Biochemist: The target is a DUF6950 family protein from Sphingomonas, possibly a single domain of it: MHDLERRAQAVRATLSHWQGKPFAYGAVDCVKVGAWHLRQMGHHLTLGLAKAGTYRSAKGAKRALTKAGHDSVAAALLAGGLEQIPLAMALPGDLVLAEGSHGLESVGILIGNGAIAGFHEDAPDAGLQVIRLNSFAPVEAWRA

The starting design is a 63-residue minibinder: MSEEEYEAFLLKFYNNGEKEKIKETYKKIKKSSLSKESKERLLKAAKDYGSIVGIDIEEYIKN

The two are predicted to dock like this:
């Protein structure tokens, strides 16, 4: 499969699947959406959350990652075999991370043309949305 | 230029919103020595991704 086709299919599937589903830690959150998206890209990852049980808060999500053996989402991505790349080298379909609450990174999916798929902190009931890259303020990228 | 090289340029240009470079790349693919099957797959994927990011490459070709 062409890389362009792989990335297009995964981004479309992720937006289609998660759009309109209200944010809820442990069910519909940016880490679970990110892991789901990576599986669409051809990776076999859960970021350890399947083994960590349930969680219902950012603090709980952080503890779940720690229980799975990871200090951060970035650490889970590295352990999953993904490569951190310069933010300027990110391509459509790659993951971008931003600083989040309680030491839990916010996960976005790069769409391109200045846009990402992510959750607005101020509108959690809107579900996964297309938001501006500058508003997300990513600090690092990961090659999917 | 190989199919993979065209893909890499298109992904970069879509990511950066470089509409004129996308248009030029599309024209180059059409005139390239790639197989008919490779051209069809590559151009279809490019149009599909354009619809995701809101960039219609057919509009640029008509002008």
């Amino acid at each position: 499969m062409h890389d362009l086709e792989r990335r297009a299919q995964a981004v479309r599937a992720t937006l289609s699947h998660w759009q309109g589903k209200p944010f809820a830690y442990g069910a519909v959150d940016c880490v679970k959406v990110g892991a789901w998206h990576l599986r669409q890209m051809g990776h076999h990852l859960t970021l350890g959350l399947a083994k960590a049980g349930t969680y219902r808060s950012a603090k709980g999500a952080k503890r779940a990652l720690t229980k799975a053996g990871h200090d951060s989402v970035a650490a889970a991505l590295l352990a999953g075999g993904l490569e951190q790349i310069p933010l300027a080298m990110a391509l459509p379909g790659d993951l971008v991370l931003a600083e989040g609450s309680h030491g839990l990174e916010s996960v976005g999916i790069l769409i391109g043309n200045g846009a990402i798929a992510g959750f607005h902190e101020d509108a959690p009931d809107a579900g996964l949305q297309v938001i501006r890259l500058n508003s997300f303020a990513p600090v690092e990228a990961w090659r999917a | 230029m190989s199919e993979e090289e065209y893909e890499a340029f298109l992904l970069k240009f879509y990511n950066n919103g470089e509409k004129e470079k996308i248009k030029e790349t599309y024209k180059k693919i059409k005139k390239s020595s790639l197989s008919k099957e490779s051209k069809e797959r590559l151009l279809k994927a490019a149009k599909d991704y354009g619809s995701i990011v809101g960039i219609d490459i057919e509009e640029y070709i008509k002008n």

Where does it sit?

Structural biologist: Against the target's H2 and the helix from D3 to L15, the A90 to P92 loop, and a strand leading into N113. All structures and binding changes here are computed, not measured.

Biochemist: Is N to Q at binder position 15 beneficial, detrimental or neutral?

Structural biologist: Predicted beneficial, so it stays. In the binder's first helix, N15 hydrogen-bonds to the target's A90 backbone. Q15 trades that bond for contact with L91, keeping P92 and a backbone bond to N113. Its extra length may fit the loop better.

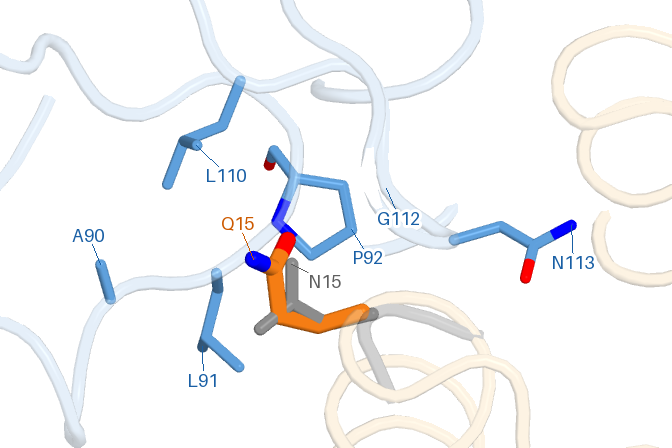
N (gray) to Q (orange) at position 15, with target residues including A90, L91, P92 and N113 in blue. In every panel, a dashed line is a polar contact in that particular model; the text counts only contacts that most of the models share.

Biochemist: Any binding benefit from V to A at position 53?

Structural biologist: Yes, a predicted benefit, and it is kept. This third-helix residue loses contact with the target's I111 and G112 but retains its backbone bond to N113, while binder D48 gains a salt bridge to target R12. A smaller side chain may let the helix settle better.

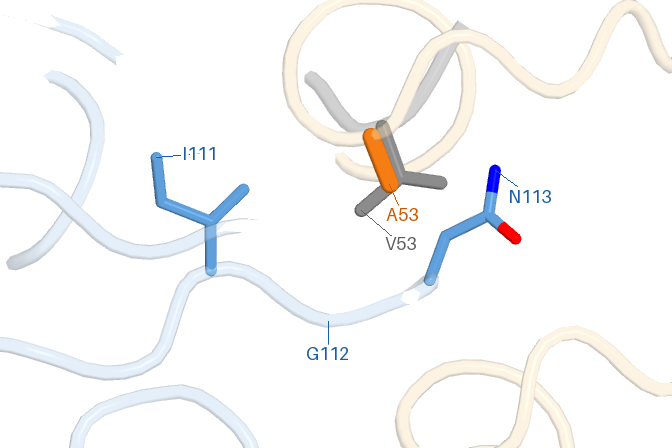
V to A at position 53, beside target I111, G112 and N113.

Biochemist: Is A to G at position 46 an improvement or a regression over the best design so far?

Structural biologist: A predicted regression, so alanine stays. It has no stable target contact, and glycine only grazes the target's L4. Glycine's flexibility may weaken the third helix.

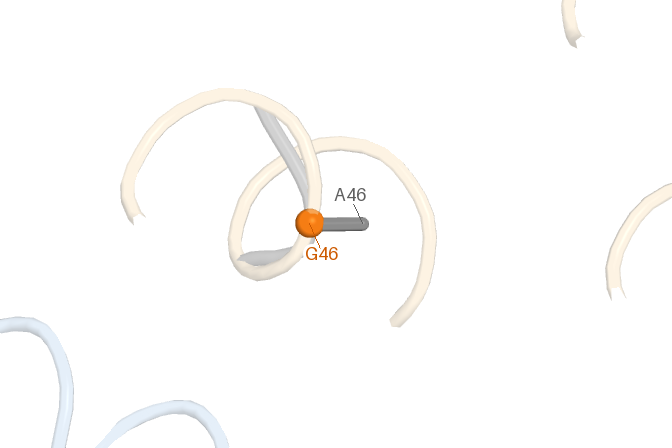
A to G at position 46, with no target residue near enough to draw.

Biochemist: Are E to D at position 3 and A to G at position 45 likely to make the binder stickier?

Structural biologist: No, it is predicted to be far less sticky, and both are dropped. Binder E3 normally rests against target H2, and A45 against L4. This design cannot be placed reliably, so contacts offer no explanation.

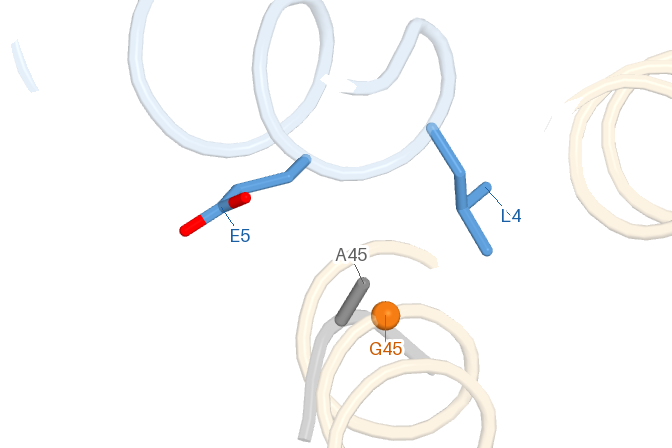
A to G at position 45, overlaid on the earlier pose beside target L4 and E5.

Biochemist: How would you label Y to L at both positions 14 and 49?

Structural biologist: Beneficial in the prediction, and both carry forward. Position 14 keeps its backbone bond to target N113. Position 49, in the third helix, loses L4 and a hydrogen bond to A8, but now touches V11 alongside A8 and P92. Leucine plausibly suits this nonpolar target patch, though either mutation could be responsible.

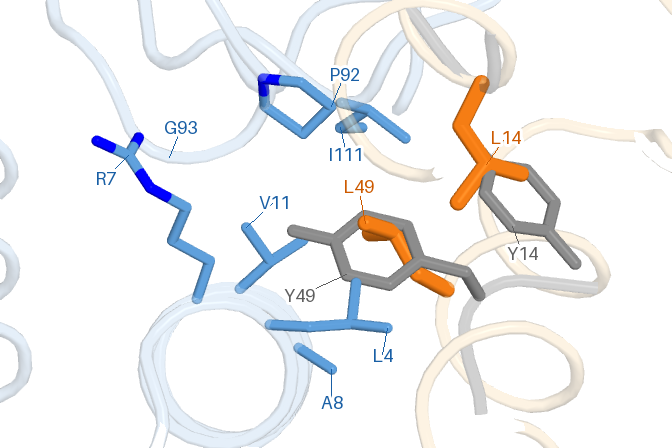
Y to L at positions 14 and 49, with target L4, A8, V11 and P92.

Biochemist: Any benefit from Q to H at position 15 with I to H at position 55?

Structural biologist: None. The pair is a predicted liability and is discarded. H15 loses the target's L91, adds L110 and G112, and hydrogen-bonds to A90. Position 55, in a binder loop, touches target N113 either way. These contacts don't explain the decline.

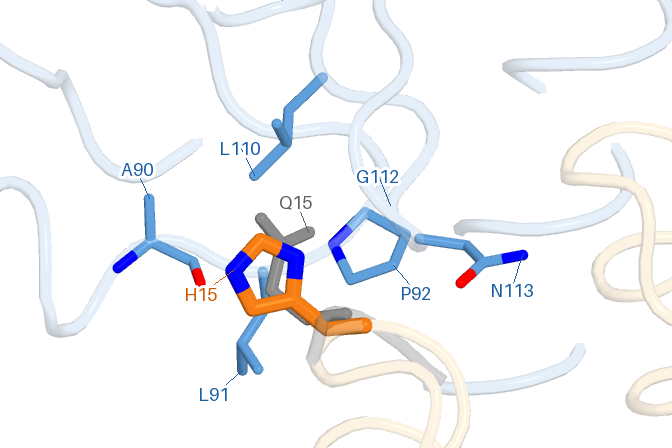
Q to H at position 15, near target A90, P92, L110 and G112.

Biochemist: D to E at position 48 with Y to L at position 60: improvement or regression?

Structural biologist: A computed improvement, and both stay. E48 preserves the salt bridge to target R12, while position 60, in the fourth helix, has no lasting target contact before or after. Glutamate's reach might help, but the cause is unresolved.

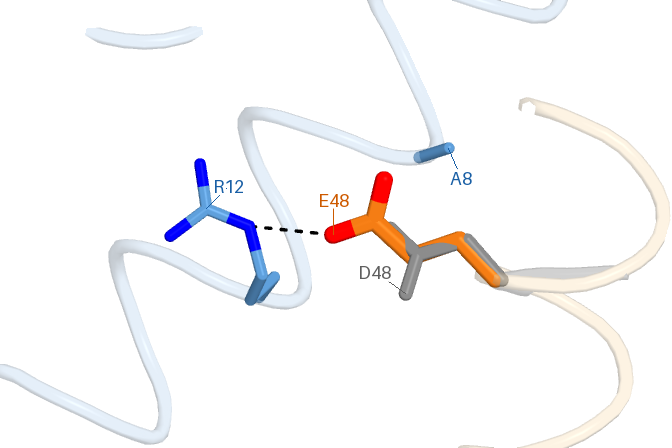
D to E at position 48, near target A8 and R12.

Biochemist: Is A to F at position 53 likely to make it stickier?

Structural biologist: No, far less sticky by prediction, so alanine remains. In the best design so far, A53 now lies against the target's I111 and G112. Phenylalanine touches both and N113, but loses the backbone bond to N113, suggesting that the ring crowds this spot.

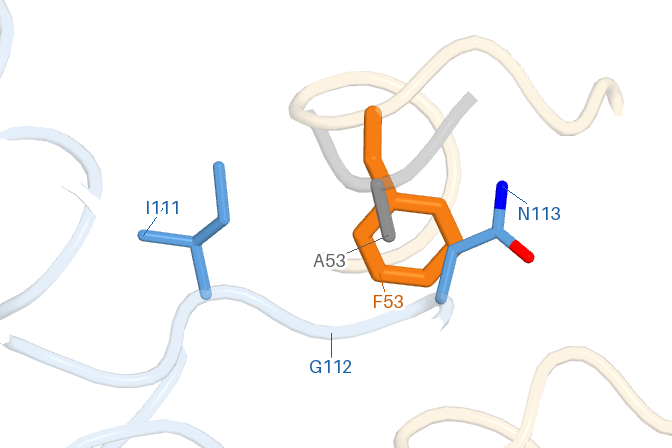
A to F at position 53, beside target I111, G112 and N113.

Biochemist: Which label fits L to E at position 49?

Structural biologist: Strongly detrimental, as modelled, and leucine stays. It contacts the target's A8 and P92, whereas the glutamate design has no dependable placement. Burying a charge on that nonpolar surface is probably costly.

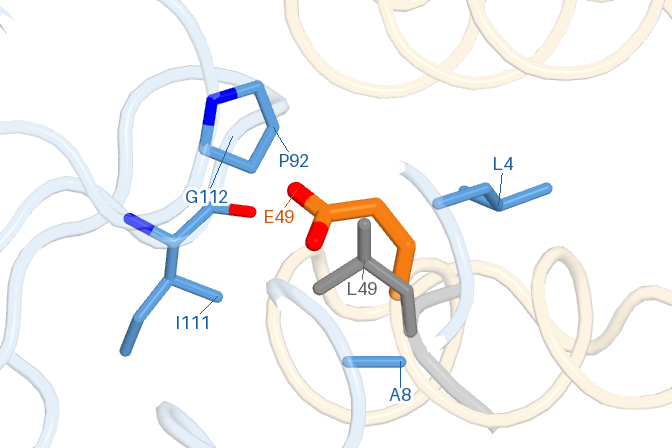
L to E at position 49, overlaid on the earlier pose near target L4, A8 and P92.

Biochemist: Does L to F at position 11 bring any benefit?

Structural biologist: None. It's a large predicted liability and is rejected. From the first helix, L11 nestles among the target's L4, R7, L91 and P92. Phenylalanine exchanges L91 for D3, and binder Q15 loses its packing along the target loop. The ring seems too bulky.

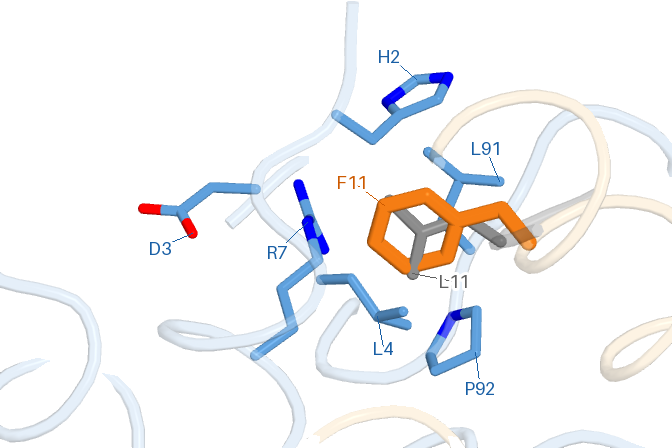
L to F at position 11, among target D3, L4, R7, L91 and P92.

Biochemist: Is L to I at position 10 an improvement or a regression?

Structural biologist: A predicted improvement, which carries forward. Either side chain reaches target L4 from the first helix, and binder L49 regains a contact with target V11. The different branching may subtly adjust the fit.

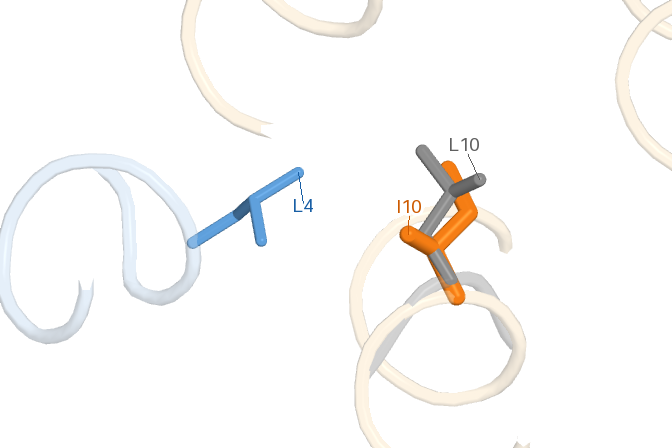
L to I at position 10, beside target L4.

Biochemist: Would E to Q at position 3 with E to M at position 7 make it stickier?

Structural biologist: No, weaker binding is expected, and neither is kept. Q3 adds a hydrogen bond to target H2, but M7 loses glutamate's bonds to the backbone of target D3 and L4. A carboxylate suits the exposed amides at a helix's start, so that loss may matter.

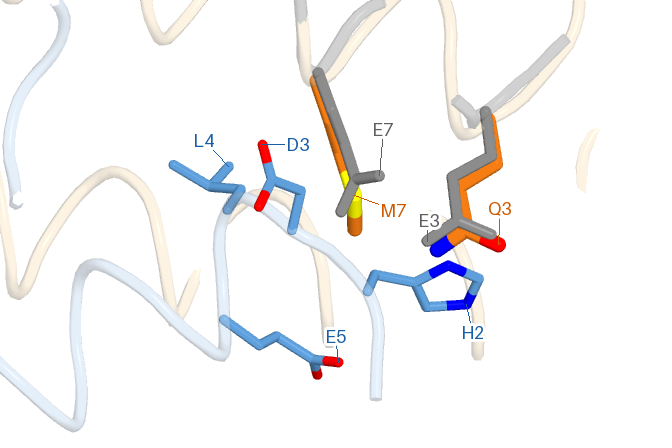
E to Q at position 3 and E to M at position 7, near target H2, D3 and L4.

Biochemist: Choose a label for E to K at position 7 with L to F at position 42.

Structural biologist: Predicted to be severely detrimental, so both go. K7 forms a salt bridge with target E5 but forfeits those same backbone bonds. F42 presses on target L4, which leucine only brushes, while binder I10 loses L4 and binder R41 loses H2. The blame can't be divided.

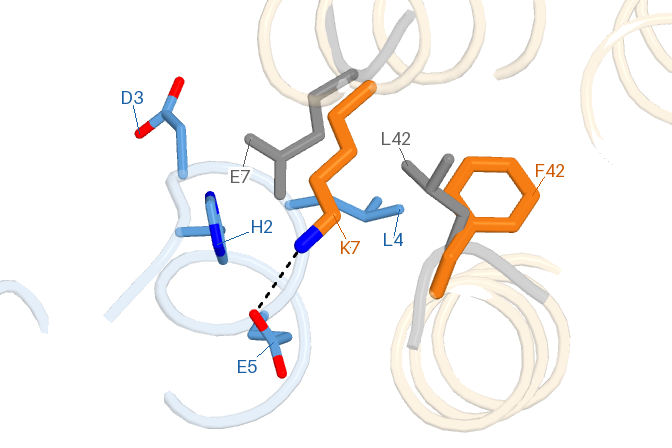
E to K at position 7 and L to F at position 42, near target H2, L4 and E5.

Biochemist: Any benefit from R to K at position 41?

Structural biologist: None, it's a computed liability, and arginine stays. From the third helix, it hydrogen-bonds to the target's H2 and lies against H2 and E5. Lysine scarcely reaches H2, so positive charge alone appears insufficient.

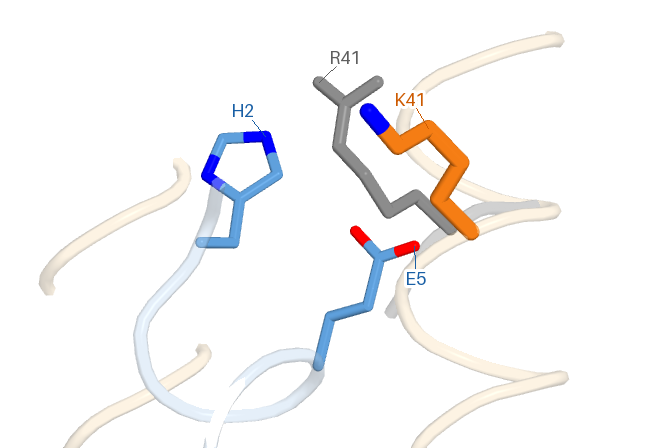
R to K at position 41, near target H2 and E5.

Biochemist: Does I to L at position 52 improve on the best design so far, or regress?

Structural biologist: Neither; it is predicted to perform on par, and isoleucine remains. Leucine keeps the target's V11 and R12 but loses I111, apparently a dispensable contact for this third-helix position.

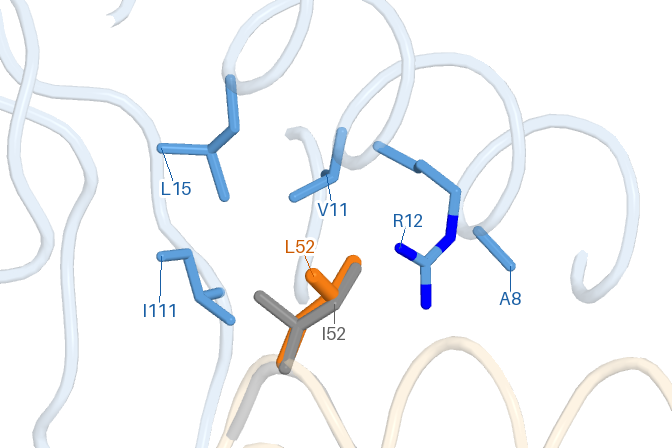
I to L at position 52, near target V11, R12 and I111.

Biochemist: Is E to F at position 7 likely to be stickier?

Structural biologist: No, less sticky in the prediction, so glutamate stays. The ring touches the target's H2, L4 and E5 but cannot make the backbone bonds, and binder R41 loses H2. This lone mutation supports a role for the carboxylate.

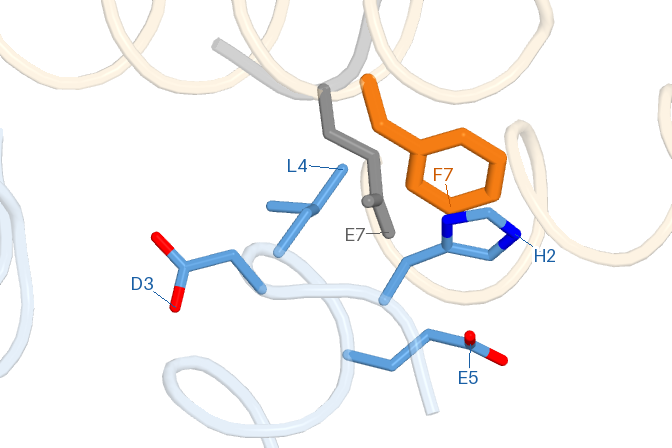
E to F at position 7, near target H2, D3, L4 and E5.

Biochemist: What label goes to Q to Y at position 15 with A to R at position 53?

Structural biologist: Highly detrimental, as computed, and neither is adopted. Q15 normally lines the target's A90 to P92 loop, and A53 meets I111 and G112. No trustworthy arrangement emerges for this design, so crowding is only a guess.

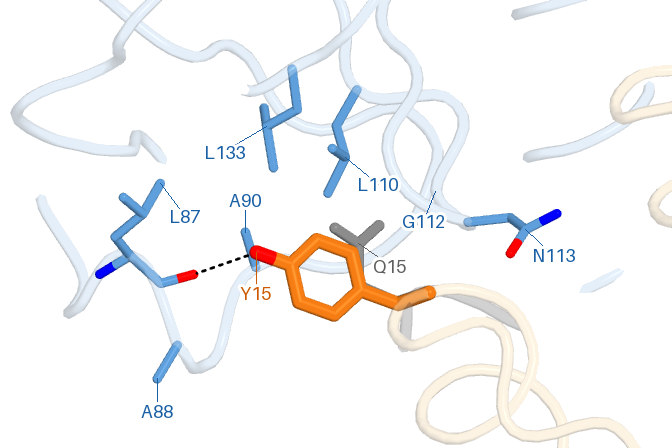
Q to Y at position 15, with target A90, L110, G112 and N113.

Biochemist: A to M at position 45 with A to I at position 53: improvement or regression?

Structural biologist: A predicted regression, so both alanines stay. M45 still touches target L4 and E5, and I53 keeps alanine's contacts while adding packing against N113. However, binder R41, L49 and I52 lose target E5, A8 and I111, respectively. Bulk at either position may displace the third helix.

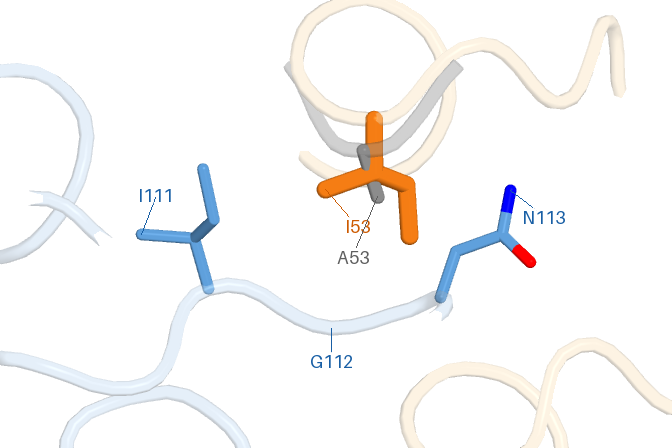
A to I at position 53, beside target I111, G112 and N113.

Biochemist: Which design is best overall?

Structural biologist: The one carrying I10, L14, Q15, E48, L49, A53 and L60. It is predicted to bind far better than the start, with a confidently modelled interface: MSEEEYEAFILKFLQNGEKEKIKETYKKIKKSSLSKESKERLLKAAKELGSIAGIDIEELIKN

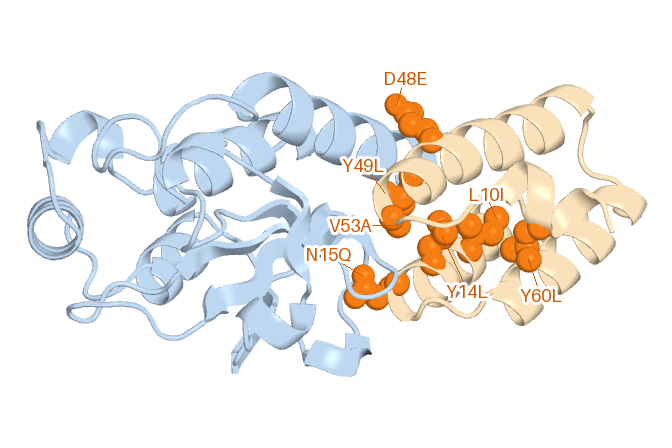
The final complex, with the target pale blue, the binder pale orange and the mutated side chains as orange spheres.

Biochemist: So what does this target want from a binder?

Structural biologist: The predictions favor an aliphatic center, with binder I10 and L11 around target L4, L49 against A8, V11 and P92, and isoleucine or leucine at position 52. At one edge, they favor binder E7 bonding to the start of the target helix and R41 reaching H2. At the other, they favor Q15 along the target loop and a small residue at 53, with the backbones of binder positions 14, 15 and 53 bonding to target N113.

They disfavor phenylalanine at 11 or 53, glutamate at 49, lysine at 41, losing the carboxylate at 7, and adding glycine to the third helix.